The target is a WYL domain-containing protein from Enterobacterales, or possibly one domain of it: MNVRLNGLISGLVSYRYALDGRPLRRYPMEQQAQIITDWYILNTHGYIAWCTLKERGNITLDGDTTESVIRSQYQKTLQNFPWR

The starting binder is a 126-residue nanobody: EVQLVESGGGLVQPGGSLRLSCAASGRILSIYAMAWYRQAPGKGRELVAGIKIDGSTNYADSVKGRFTISRDNAKNTLYLQMNSLRPEDTAVYYCAAFDIGRILIYPLSGEDYGYWGQGTLVTVSS

The site has a helical face, which includes target Ile36, Thr37, Trp39 and Tyr40, and a second helical stretch leading into a terminal loop of Phe81, Pro82, Trp83 and Arg84. The nanobody meets it with all three CDRs and some framework. Numbering runs sequentially along each chain, with no antibody scheme.

The structures and effects on binding are all a prediction model's plausible guesses, and nothing here is measured. Each variant is made from, and compared with, the best design so far, which I call the template. Changes are always in the binder.

Phe98 to Glu with Ile103 to Val is predicted to destabilize binding severely. In the template, these CDR3 residues cover the target's loop, Phe98 against Pro82 and Trp83, and Ile103 against Phe81. The variant has no reliable pose. A charge on this nonpolar surface is a likely cost, though the shorter valine may contribute.

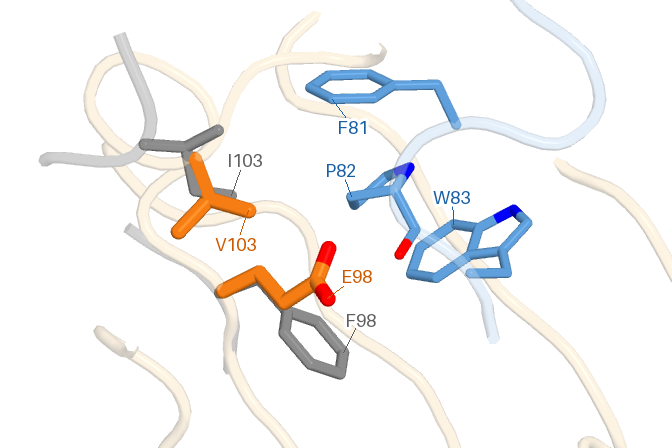
Phe98 to Glu and Ile103 to Val, overlaid on the template's pose by target Phe81, Pro82 and Trp83, with old side chains gray, new ones orange and target residues blue. The close-ups each come from a single predicted structure, whose polar contacts are dashed; a bond that most other predictions lack is treated as absent in the text.

With Gly50 to Lys and Ser56 to Arg, the nanobody is expected to be a far weaker binder. In CDR2, Gly50 only grazes target Trp83, while Ser56 rests on target Gln75. Two long, positive side chains may crowd these spots, but the model cannot place the variant with confidence.

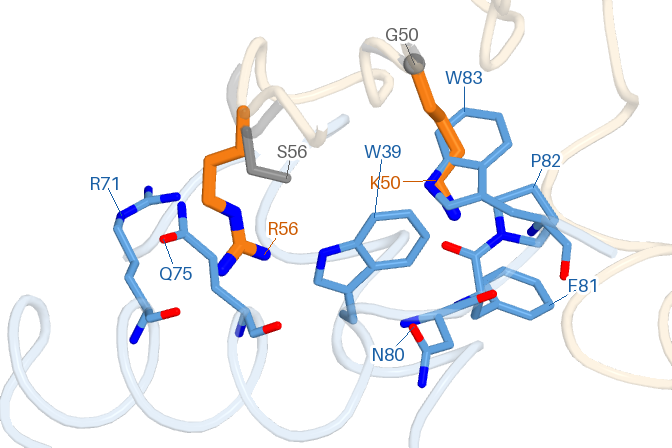
Gly50 to Lys and Ser56 to Arg, overlaid near target Arg71, Gln75 and Trp83.

If Leu108 is changed to Gly, the target is predicted to find the nanobody a much looser partner. This CDR3 leucine only brushes target Met29, so the contacts hardly explain why a convincing pose disappears. Glycine may make the loop too flexible.

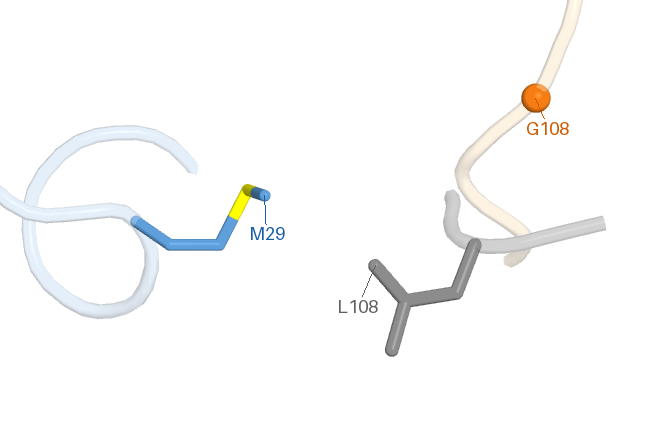
Leu108 to Gly, overlaid beside target Met29.

Modeling suggests that Asp54 to Val costs a great deal of affinity. Asp54, in CDR2, both lies against target Trp39 and hydrogen bonds to it. A valine side chain cannot accept that bond, which may be why no dependable complex emerges.

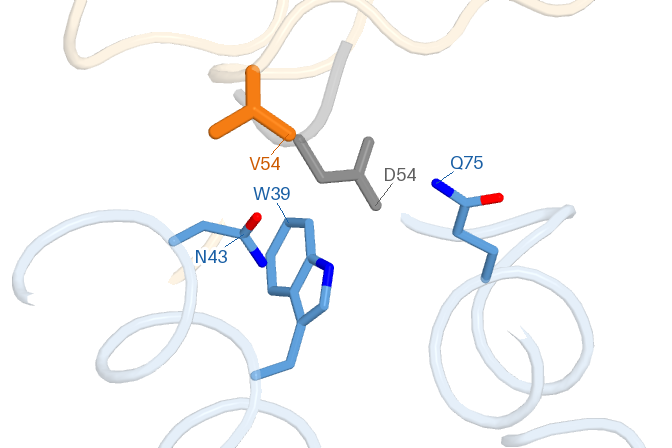
Asp54 to Val, overlaid near target Trp39, Asn43 and Gln75.

There is reason to expect that Ala35 to Val makes binding much weaker. The methyl of this CDR1 alanine sits against target Trp83. The variant's placement is uncertain, but I suspect that a branched side chain takes up room the indole needs.

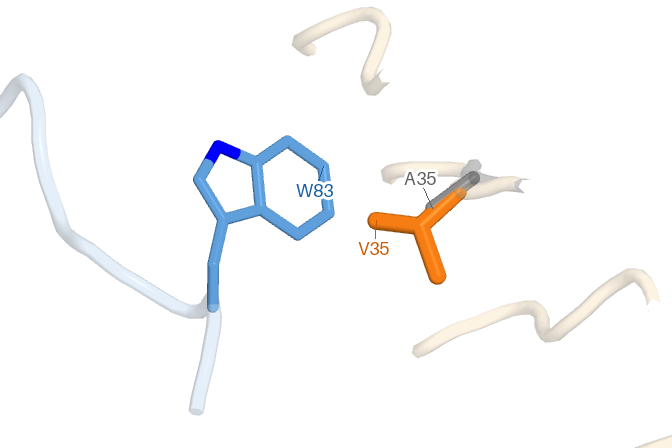
Ala35 to Val, overlaid beside target Trp83.

For Ile100 to Asn with Ile103 to Leu, estimated affinity is far below the template's. Ile100 in CDR3 spans target Tyr40, Phe81 and Pro82, and Ile103 also leans on that phenylalanine. The model finds no firm pose for the variant. Either a polar amide in this hydrophobic patch or the different branching of leucine could be responsible.

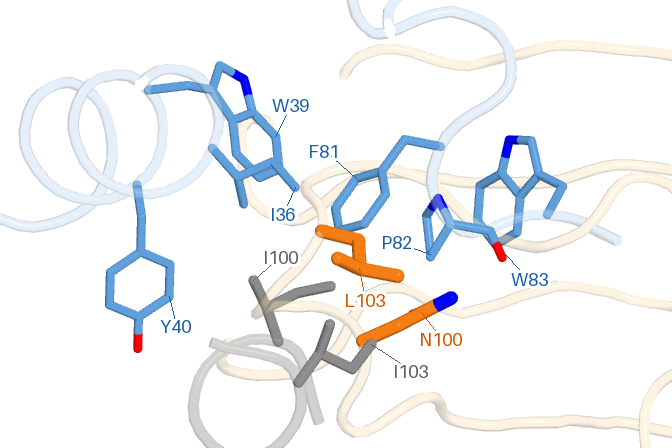
Ile100 to Asn and Ile103 to Leu, overlaid near target Tyr40, Phe81 and Pro82.

Pairing Phe98 to Ala with Leu108 to Phe is computed to be strongly destabilizing for binding. Alanine removes the ring that covers target Pro82 and Trp83, while phenylalanine adds bulk near target Met29. The missing ring seems the likelier cause, but there is no trustworthy pose and neither change is tested alone.

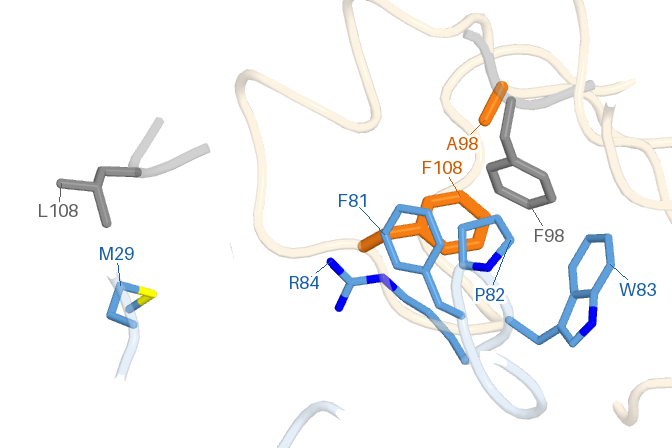
Phe98 to Ala and Leu108 to Phe, overlaid near target Met29, Pro82 and Trp83.

Tyr32 to Phe gives what is predicted to be a stronger binder than the template. Neither ring at this CDR1 position makes lasting contact with the target, so the interface offers no explanation. Removing the hydroxyl might affect how the binder's own loops settle. Phe32 joins the template.

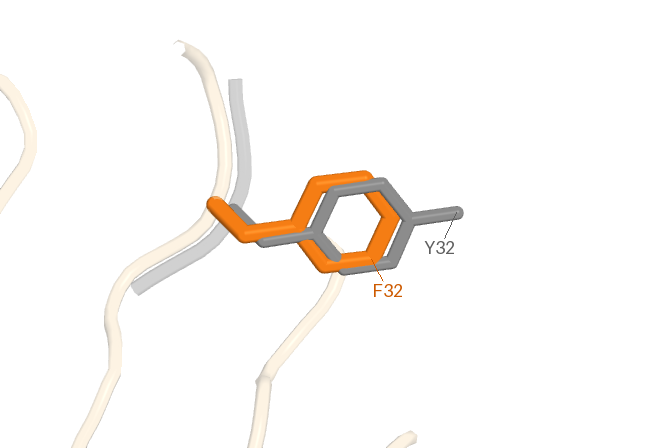
Tyr32 to Phe, with no target residue close enough to draw.

With Ile53 to Pro and Ile105 to Leu built in, the nanobody is expected to be a looser partner. Ile53 in CDR2 fits against target Trp39, Tyr40 and Asn43, whereas proline merely skims Trp39. Position 105 has no consistent contact before or after. Elsewhere, binder Lys52 loses its hydrogen bond to the backbone of target Gln79, binder Asn58 loses its bond to target Trp83, and binder Ile100 leaves target Pro82. Such scattered losses would fit a proline distorting CDR2, although Leu105 cannot be excluded.

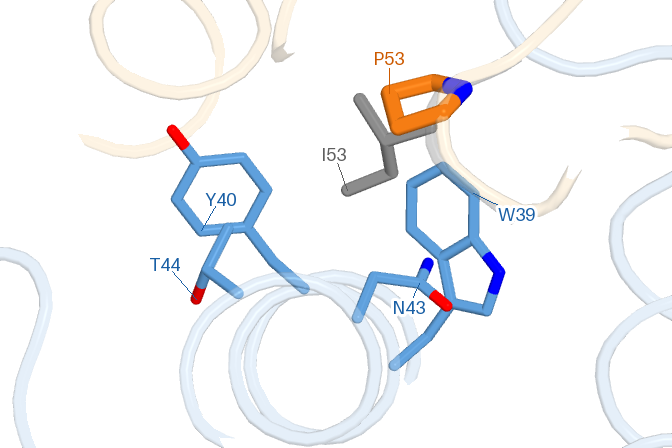
Ile53 to Pro beside target Trp39, Tyr40, Asn43 and Thr44.

In the model, Ile31 to Val with Asp54 to Asn brings a large loss of affinity. Ile31 in CDR1 is at the fringe of target Tyr40 and Thr44. Asp54 bonds to target Trp39 and, in this template, also touches target Gln75. The variant has no secure pose. Asparagine keeps the size of aspartate and can still hydrogen bond, so the charge may matter, unless trimming Ile31 costs more than its light contacts suggest.

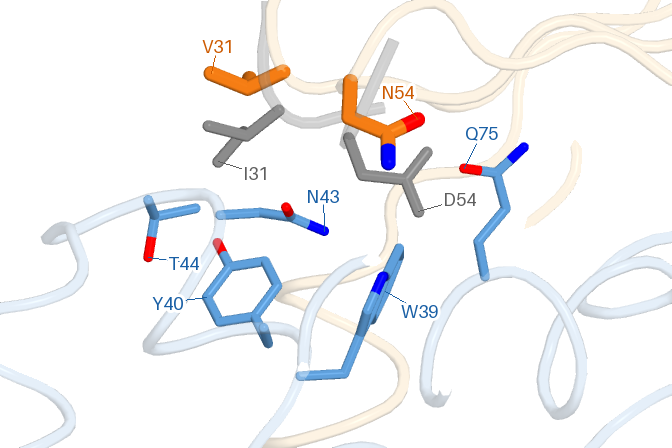
Asp54 to Asn and Ile31 to Val near target Trp39, Tyr40, Thr44 and Gln75.

Asp54 to Leu with Ile100 to Tyr can be expected to weaken binding greatly. Leucine removes the group that bonds to target Trp39, and tyrosine may be too large for the space Ile100 fills among target Tyr40, Phe81 and Pro82. Without a credible pose, both remain inferences.

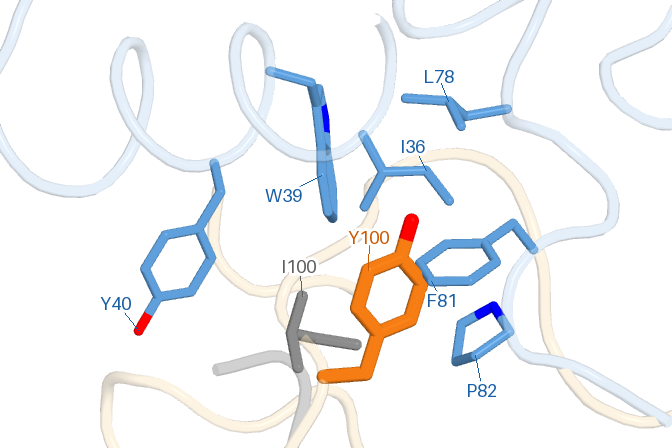
Ile100 to Tyr, overlaid near target Trp39, Tyr40, Phe81 and Pro82.

The variant combining Ile51 to Leu and Leu108 to Thr has an estimated affinity far lower than the template's. Ile51 in CDR2 scarcely reaches target Trp83, and Leu108 is just as marginal on target Met29. These contacts do not account for the model's failure to place the variant, and altered loop shape is one possibility.

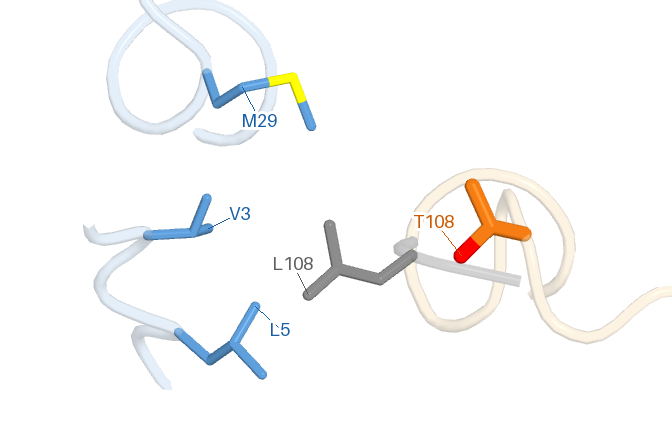
Leu108 to Thr, overlaid near target Val3, Leu5 and Met29.

For Asn58 to Ile with Leu104 to Val, the predicted effect is to stabilize binding. In CDR2, Ile58 stays against target Trp83 but gives up the asparagine's hydrogen bonds to that residue and to the Gln79 backbone. In CDR3, Val104 keeps target Thr37 and Tyr40 but loses Ile36. Binder Asp54 gains a backbone hydrogen bond with target Gln75, while binder Lys52 loses its bond to target Gln79. The contacts do not clearly explain the gain, and neither change can claim it alone. Both enter the template.

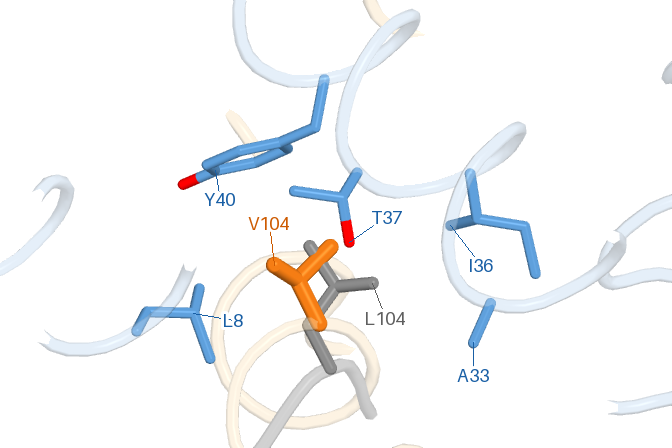
Leu104 to Val beside target Ile36, Thr37 and Tyr40.

Returning Ile58 to Asn while changing Leu108 to Tyr yields a stronger binder in the prediction. Asn58 recovers its hydrogen bonds to target Gln79 and Trp83, though binder Asp54 loses its backbone bond with target Gln75. Where Leu108 has no persistent contact in the template, tyrosine lies across target Met29, Glu30 and Ala33. The restored bonds and the wider coverage of the helix may both help. The template now carries Phe32, Val104 and Tyr108, with the original Asn58.

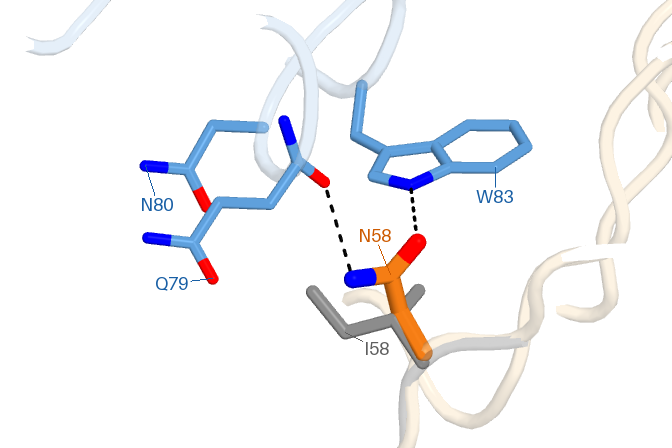
Ile58 to Asn beside target Gln79, Asn80 and Trp83.

Introducing Pro107 to Leu is predicted to leave the target with a much looser partner. This CDR3 proline sits on target Ala33, and leucine reaches Gln32 as well. Binder Ile100 also picks up target Trp39, but binder Val104 loses target Tyr40 and binder Tyr108 loses target Glu30. Proline probably holds the loop in a shape that positions its neighbors.

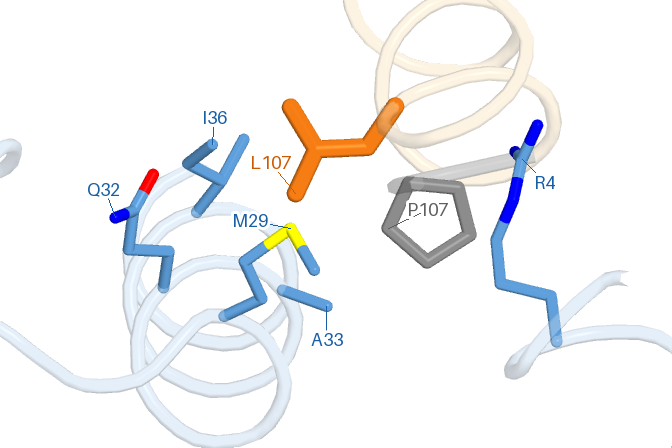
Pro107 to Leu near target Met29, Gln32, Ala33 and Ile36.

Modeling indicates that affinity falls sharply with Asn58 to Ser and Ile103 to Val. Serine may be too short to bridge target Gln79 and Trp83 as asparagine does, and valine offers target Phe81 less surface than isoleucine. No reliable pose is available to check either idea.

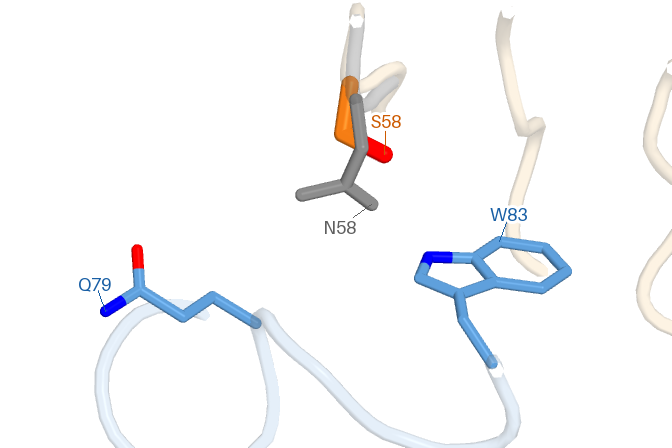
Asn58 to Ser, overlaid beside target Gln79 and Trp83.

Gly50 to Asp is expected to make binding far weaker. Glycine lies just within reach of target Trp83, and the variant cannot be placed convincingly. As with lysine here, either bulk or charge beside the indole could be the trouble.

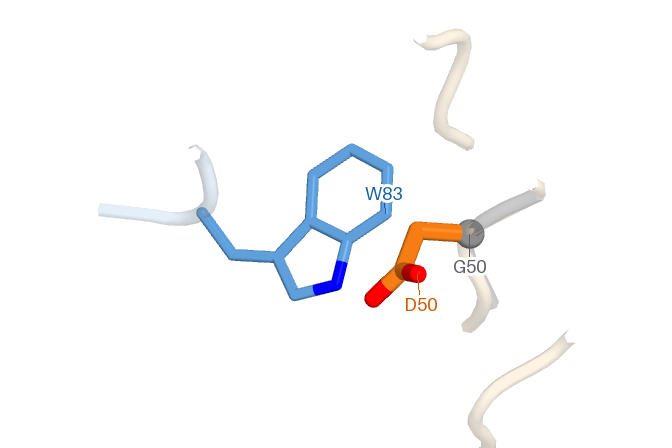
Gly50 to Asp, overlaid beside target Trp83.

The best design overall, predicted to bind far better than the start, combines Tyr32 to Phe, Leu104 to Val and Leu108 to Tyr: EVQLVESGGGLVQPGGSLRLSCAASGRILSIFAMAWYRQAPGKGRELVAGIKIDGSTNYADSVKGRFTISRDNAKNTLYLQMNSLRPEDTAVYYCAAFDIGRIVIYPYSGEDYGYWGQGTLVTVSS

Its interface is modeled with confidence. In this final model, binder Val104 does reach target Ile36, and binder Lys52 bonds to the backbone of target Gln79. Target Arg84 forms a salt bridge with binder Asp112 and a backbone hydrogen bond with framework Tyr37.

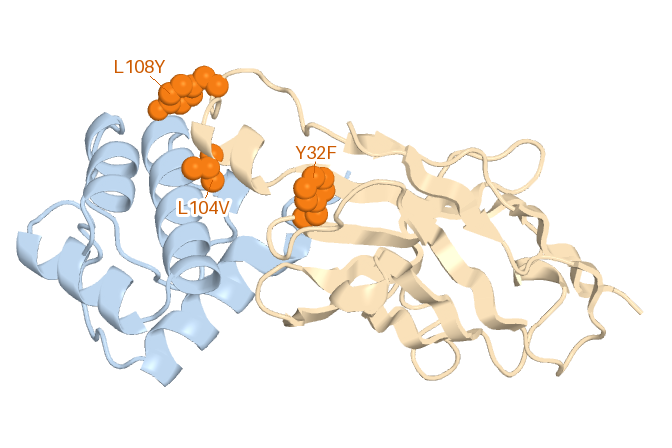
The whole final complex, with the target pale blue, the binder pale orange and side chains that differ from the start as orange spheres.

The predictions favor a close, largely nonpolar fit around target Trp83, built from binder Ala33, Ala35, Leu47 and Phe98, with Gly50 apparently leaving room. Binder Ile53, Ile100 and Ile103 supply aliphatic surface for target Trp39, Tyr40 and Phe81. Polar groups in CDR2 complement that packing: Lys52 bonds to the target backbone at Leu78, Gln79 and Phe81, and Asp54 to target Trp39. Binder Asn58 bridges target Gln79 and Trp83, although isoleucine is tolerated there alongside Val104. Along the target's helical face, the favored binder combination is Val104, Pro107 and Tyr108, and away from the contacts it is Phe32.

The clearest things to avoid, by these predictions, are extra bulk at binder position 35, charge at 50, a hydrophobic replacement for Asp54, leucine in place of Pro107 and glycine at 108. Replacing Ile53, Phe98, Ile100 or Ile103 also looks unfavorable, though that evidence comes only from paired changes.